The target is a DUF4254 domain-containing protein from an unclassified Blastococcus.

Target sequence: MADRTPTVVELMAEHTDAFLWNRSPDQQPDDDYVVDPAALGISPELVARLATWNVEWSRRALDLGGPGDRVVEAAAWAREGLRLAHRLQNEFDALGHDIDVRCAHDDDPRPLRERRGP

Starting nanobody, numbered sequentially along the chain: EVQLVESGGGLVQPGGSLRLSCAASGVTYSIKMVGWFRQAPGKGREFVATHSTYGGRSRTNYADSVKGRFTISRDNAGNSVYLQMNSLRAEDTAVYYCLFRVRLSEGSRLTVEYWGQGTQVTVSS

Modelled complex:
């Protein structure tokens, strides 16, 4: 049973504490699907901002979602998510991790390294 | 337009079981996550269980208060979600809502969340 460093991660908000997901194509069934950015050396300040951003998604969806309602992502929140994903990519790169970051809240599915920013 | 209809709620004694169902109609694009949330009187809506599917992989998650007692499942078509609730307690009394997270449009990675109307679960001696 080996703990494999992910090669692709995705920032995706959920109604739980998890917001960073292993999307590596070589992922095995026993690998953790939830990625802990602190365990990979991401700064505590960025970890806290990511967590706050994730909570904001859940808070908005729960506050605005009444019986029979439809809740679409807020553009400003999604843009902040993309900005945080770029920062996460920069921190992974600075740490020497070969990890591609993607953002689920942006329509461009390419890894962020292949893009010129938001 | 996507519509969600919950059913299966009711009055049950402590230790009893109920099975909630949620049927979706009008689903055109892929369903990325389904879930159950609940709201007790005078409280905020809280997470109960989710089943997410991304990249052909599935993950379930449960609130600590229901782990081992509740089981989320989906039918093969994916348009219905269920919550099997065993060993029910008075604190499980709430309106239960289903949630579907659906791709906003073909080709879009953005999503929209649809909420059901709710079904009442009452656990009382």
């Amino acid at each position: 049973m080996a703990d494999r460093t992910p090669t692709v991660v995705e920032l995706m908000a959920e109604h739980t504490d998890a917001f960073l997901w292993n999307r590596s194509p070589d992922q095995q069934p026993d690998d953790d699907y939830v990625v802990d950015p602190a365990a990979l050396g991401i700064s505590p300040e960025l970890v806290a901002r990511l967590a706050t951003w994730n909570v904001e998604w859940s808070r908005r969806a729960l506050d605005l979602g009444g019986p029979g309602d439809r809740v679409v992502e807020a553009a400003a929140w999604a843009r902040e998510g993309l900005r945080l994903a770029h920062r996460l990519q920069n921190e992974f790169d600075a740490l020497g991790h070969d990890i591609d970051v993607r953002c689920a809240h942006d329509d461009d599915p390419r890894p962020l390294r292949e893009r010129r920013g938001p | 337009e996507v519509q969600l209809v919950e059913s299966g709620g009711g009055l049950v004694q402590p230790g009893g079981s109920l099975r909630l169902s949620c049927a979706a109609s009008g689903v055109t694009y892929s369903i990325k996550m389904v879930g159950w949330f609940r709201q007790a009187p005078g409280k905020g809506r809280e997470f109960v269980a989710t089943h997410s599917t991304y990249g052909g992989r599935s993950r379930t998650n449960y609130a600590d208060s229901v782990k081992g007692r509740f089981t989320i499942s989906r039918d093969n078509a994916g348009n219905s979600v269920y919550l099997q609730m065993n060993s029910l307690r008075a604190e499980d009394t709430a309106v239960y809502y289903c949630l579907f997270r659906v791709r906003l449009s073909e080709g879009s990675r953005l999503t929209v969340e649809y909420w059901g109307q709710g079904t009442q679960v009452t656990v009382s001696s």

All structures and binding outcomes here were predicted by computer, and none was measured.

Round 1 changed the binder's CDR3, with R to F at position 101 and R to H at position 109. R101 had hydrogen-bonded to the backbone of target A13, while R109 had formed a salt bridge with target E10 and hydrogen bonds to C103, D106 and D107. The variant scored far below the starting design, which remained the reference. It could not be placed reliably on the target, so its contacts were unknown. Losing long, positive side chains beside an acidic surface was a plausible cause.

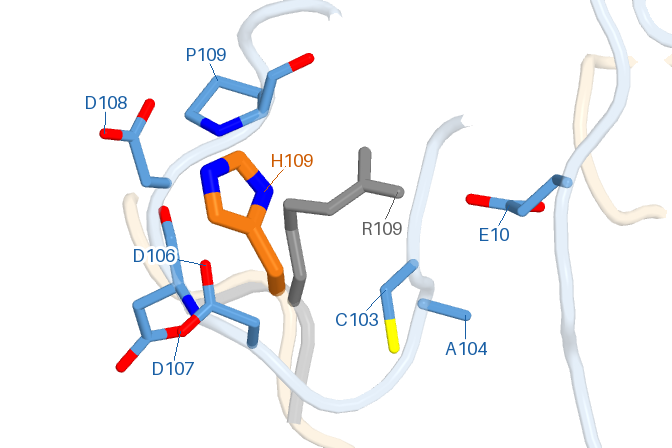
R to H at position 109, overlaid on the earlier pose near target E10, D106 and D107, with the old side chain gray, the new one orange and target residues blue. Each close-up shows one of several predicted models, with close polar atoms joined by dashes; only those that persist from model to model count as bonds in the text.

Round 2 introduced V to T at position 112 and E to L at position 113. Binder V112 had rested against target R70 and V72. Binder E113 had hydrogen-bonded to target H15, packed against W57 and paired its backbone with V71. The pair was predicted to destabilize the complex severely, and no dependable pose emerged. Threonine made a greasy contact more polar and leucine could not accept the histidine's hydrogen bond, so either may have contributed.

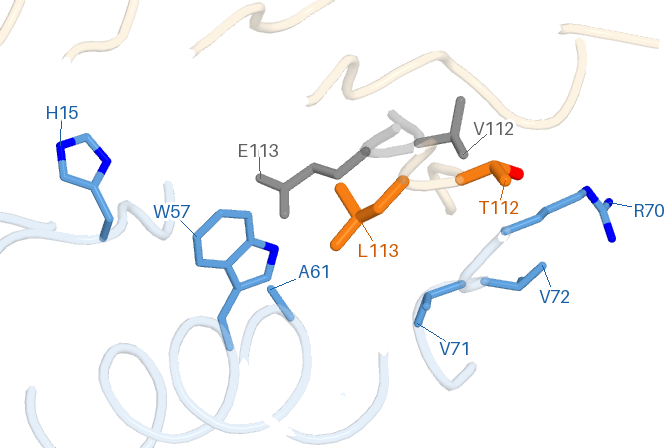
V to T at position 112 and E to L at position 113, with target H15, W57, R70 and V72.

Round 3 combined L to N at position 99, which had only grazed target H15, with V to L at position 112, the partner of target R70 and V72. Binding was predicted to be worse, and the pose was uncertain. Like the earlier threonine, leucine may have fitted less well than a small, nonpolar valine, but the asparagine could also have been responsible.

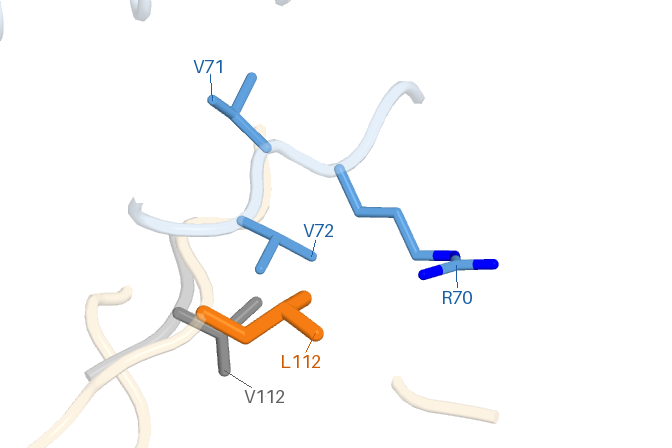
V to L at position 112 beside target R70, V71 and V72.

Round 4 made K to I at position 32 and M to Y at position 33 in CDR1, plus E to P at position 106 in CDR3. Binder K32 and E106 had lacked lasting contacts, and M33 had brushed target E14 and H15. The modelled interface improved, and this design became the reference.

Binder I32 now lay against target M12, while binder Y33 packed against E14 and H15 and hydrogen-bonded to W57. P106 stayed clear of the target. Elsewhere, binder R101 gained packing on target W57 and a salt bridge with E73, and R45 bonded to the backbone of target L62, although Y114 lost its hydrogen bond to target R70. Tyrosine's broad ring and polar tip probably suited this partly polar site, but its share of the gain was not isolated.

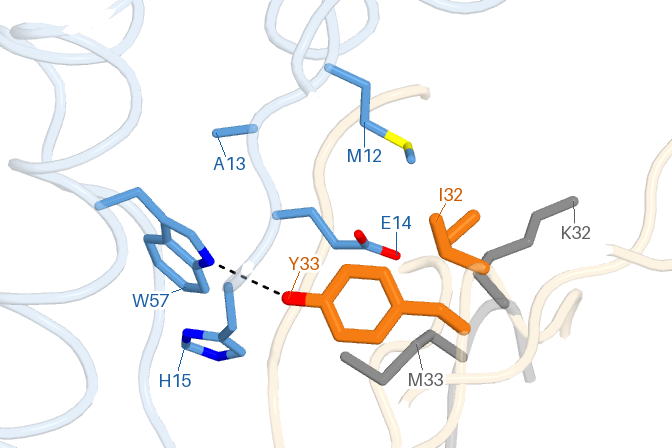
K to I at position 32 and M to Y at position 33, with target M12, E14, H15 and W57.

Round 5 paired Y to M at position 33 with E to L at position 113. Both original residues had engaged target H15 and W57. The variant scored far below the reference. Binder M33 made only glancing contact with target E14 and H15. L113 kept the backbone pairing with target V71 and packed against W57 and A61, but lost H15. Nonpolar packing apparently could not replace the side-chain hydrogen bonds at this site.

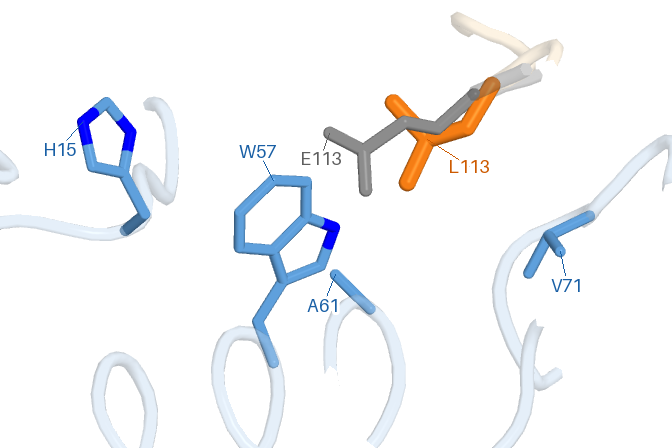
E to L at position 113 among target H15, W57, A61 and V71.

Round 6 brought Y to L at position 33, R to N at position 57 and T to F at position 111. Binder Y33 had spanned target E14, H15 and W57, R57 in CDR2 had bonded to target Q27 and leaned on the target's Y33, and T111 had skimmed target V72 and E73. Together the mutations were computed to be unfavorable. Binder L33 retained only target E14, and N57 scarcely reached Q27. F111 packed against target W57 and H105, while binder R101 lost W57 and E73, suggesting that the new ring competed for its space.

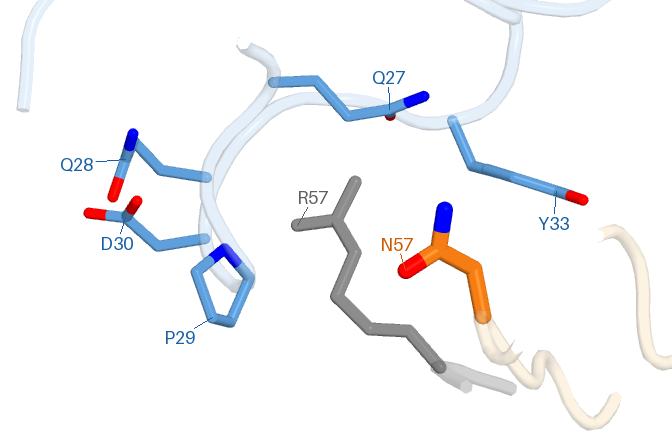
R to N at position 57 near target Q27, P29 and Y33.

Round 7 tried Y to D at position 54, R to K at position 57 and E to A at position 113. Binder Y54 had packed against target R23, R57 had held Q27, and E113 had bonded to H15. Predicted binding was much worse, with no trustworthy pose. Alanine, like leucine, lacked an acceptor for target H15, though losing the ring at position 54 or the arginine may also have mattered.

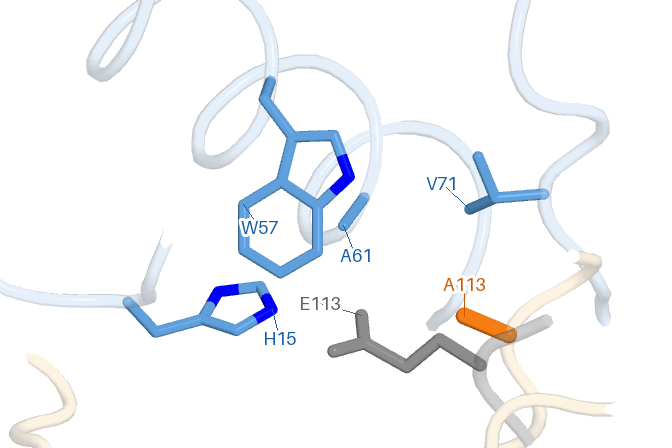
E to A at position 113 with target H15, W57 and V71.

In round 8 the mutations were Y to E at position 33, Y to R at position 54 and T to R at position 111. The old residues had contacted, respectively, the target's E14, H15 and W57 patch, its R23 and, lightly, its V72 and E73. The modelled interface deteriorated sharply. Binder E33 sat close to target E14, where like charges probably repelled. R54 packed against target M12, which binder I32 no longer touched. R111 made backbone hydrogen bonds with target E73, but no salt bridge.

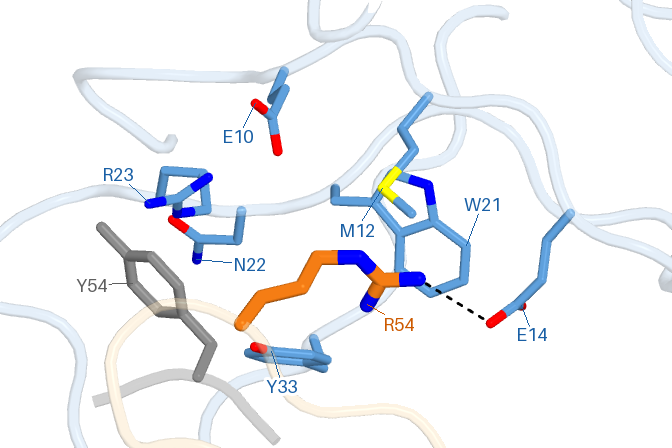
Y to R at position 54 with target M12, E14 and R23.

Round 9 involved Y to H at position 33, R to F at position 101 and S to N at position 108. Binder Y33 and R101 had both touched target W57, R101 had also bonded to A13 and E73, and S108 had hydrogen-bonded to D107. The combination was computed to be highly unfavorable and gave no settled pose. Histidine may have been too short to stand in for tyrosine, and phenylalanine could supply neither arginine's charge nor its hydrogen bonds.

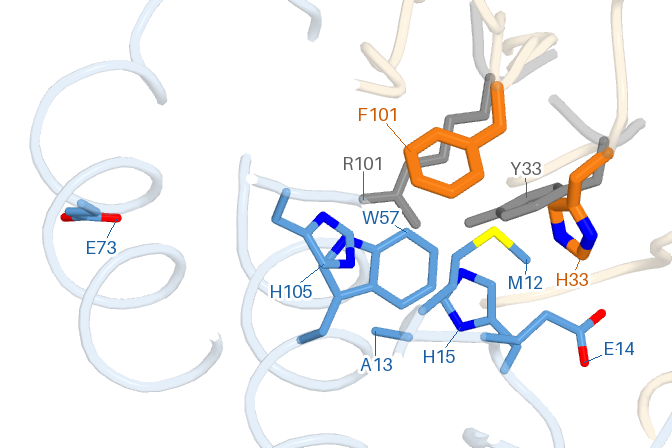
Y to H at position 33 and R to F at position 101, with target A13, E14, H15, W57 and E73.

Round 10 made T to Y at position 50, R to S at position 57 and T to Y at position 111. The binder's threonines had sat loosely by target E14 and T16 and by V72 and E73, respectively, while R57 had reached target Q27 and Y33. This design scored far below the reference and could not be positioned with confidence. The large rings may have crowded the interface, and serine probably lacked arginine's reach.

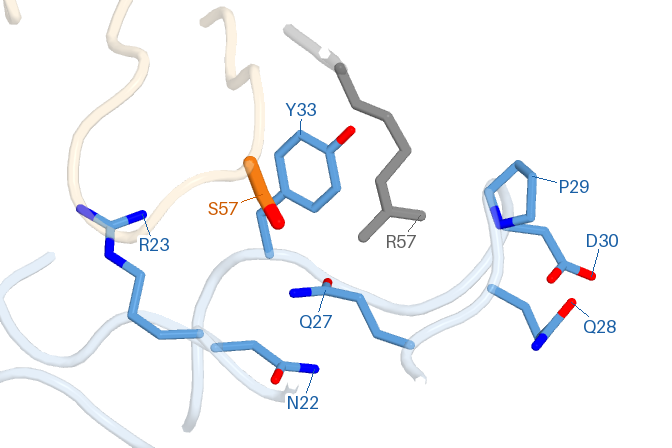
R to S at position 57, overlaid on the earlier pose near target Q27, P29 and Y33.

Round 11 coupled Y to F at position 54, the neighbor of target R23, with R to S at position 101, the partner of target A13, W57 and E73. These were predicted to destabilize the complex. The binder adopted a different pose, with F54 against target H105 and S101 making no lasting contact. The shift suggested that R101 had helped set the orientation, although the missing tyrosine hydroxyl could not be excluded.

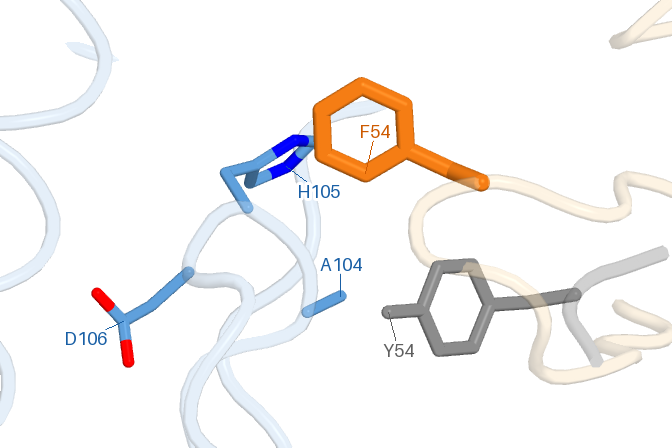
Y to F at position 54, with the old binder overlaid on the new pose near target A104, H105 and D106.

Round 12 introduced Y to I at position 33 and L to R at position 110. Binder Y33 had covered target E14 and H15 and bonded to W57, whereas L110 had only brushed E73, H105 and D107. The variant was predicted to bind much worse, and its placement was unresolved. Isoleucine lacked both ring and hydroxyl, a likely cost, while the arginine's effect remained unknown.

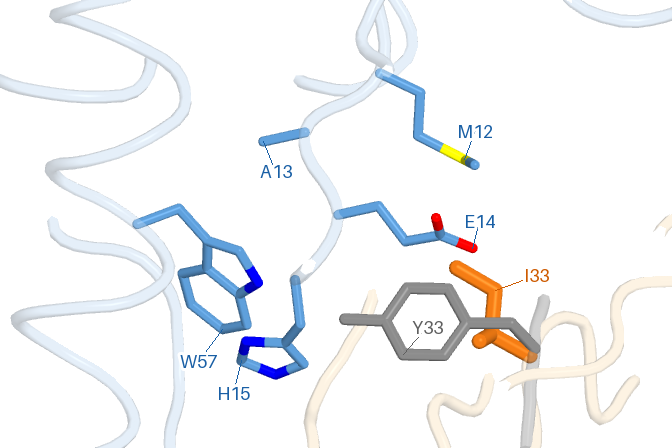
Y to I at position 33, overlaid on the earlier pose beside target E14, H15 and W57.

Round 13 joined R to T at position 57, which had contacted target Q27 and Y33, with V to M at position 112, which had packed against target R70 and V72. The modelled interface deteriorated greatly. Neither new residue kept a steady contact, and the binder's CDR1 lost its packing on target M12 and its hydrogen bond to W57. Removing supports in separate loops may have loosened the whole fit.

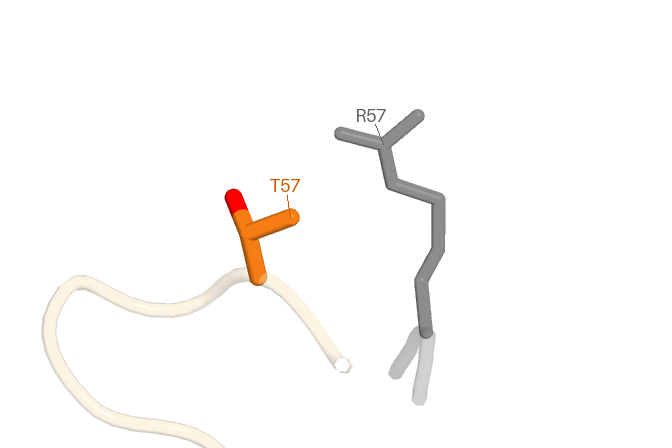
R to T at position 57, with the old binder overlaid on the new pose and no target residue near enough to draw.

Round 14 made T to S at position 53 and L to T at position 110. Binder T53 had no regular partner, and L110 had lightly touched target E73, H105 and D107. The design was predicted to bind better and became the reference. S53 just reached the target's Y33 and T110 grazed target V72 and E73, while binder S108 and R109 lost hydrogen bonds to target D107. These contacts did not explain the gain, though smaller side chains may have let the loops settle.

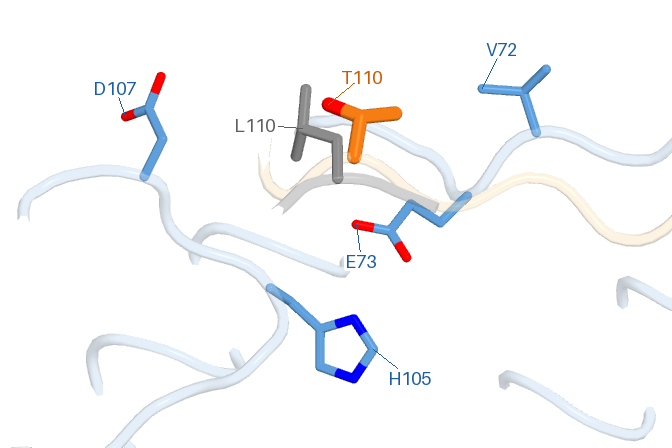
L to T at position 110 with target V72, E73, H105 and D107.

Round 15 tested R to H at position 57 and R to P at position 103. In the new reference, binder R57 had hydrogen-bonded to target Q27 and the backbones of P29 and D31, and R103 to the backbone of target A104. The variant scored far below that reference. H57 still packed against target Q27 and Y33 but made no hydrogen bonds, and P103 had no stable contact. Binder Y33 also lost its bond to target W57, and R101 its salt bridge with E73. Histidine probably could not match arginine's reach, and proline may have reshaped CDR3.

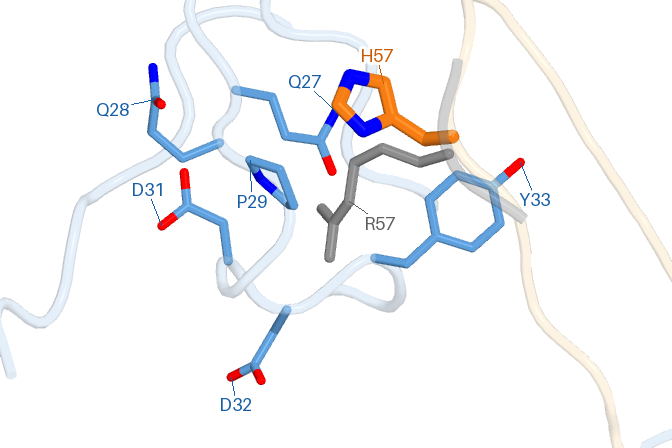
R to H at position 57 among target Q27, P29, D31 and Y33.

The best design came from round 14 and carried I32, Y33, S53, P106 and T110. It scored far above the start, with a moderately confident predicted interface.

Final sequence: EVQLVESGGGLVQPGGSLRLSCAASGVTYSIIYVGWFRQAPGKGREFVATHSSYGGRSRTNYADSVKGRFTISRDNAGNSVYLQMNSLRAEDTAVYYCLFRVRLSPGSRTTVEYWGQGTQVTVSS

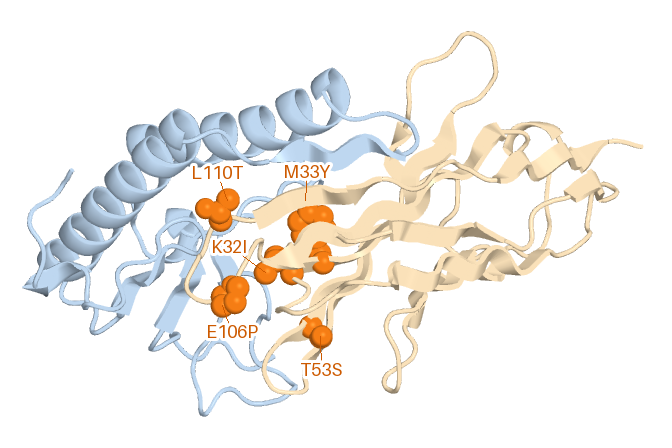
The final complex, with the target pale blue, the binder pale orange and side chains that differ from the start as orange spheres.

Overall, the predictions favored a binder that met target E14, H15 and W57 with both packing and hydrogen bonds: tyrosine at binder position 33 and glutamate at 113, with a nonpolar residue at 32 against target M12. They favored arginine at 101 for target A13, W57 and E73, arginine at 57 for the target's Q27 to D31 loop, and valine at 112 against target R70 and V72. Small polar residues were compatible with positions 53, 110 and 111.

The modelled interface also relied on backbone pairing of binder E113 with target V71 and of W115 and G116 with target G68, on framework F37, R45 and W115 around target L62, and on a salt bridge from binder R59 to target E14. The predictions argued against an acid at binder position 33, nonpolar residues at 113, bulk at 111, and replacing the arginines at 57 and 101. Every round changed several residues, so these preferences remained inferences from combinations.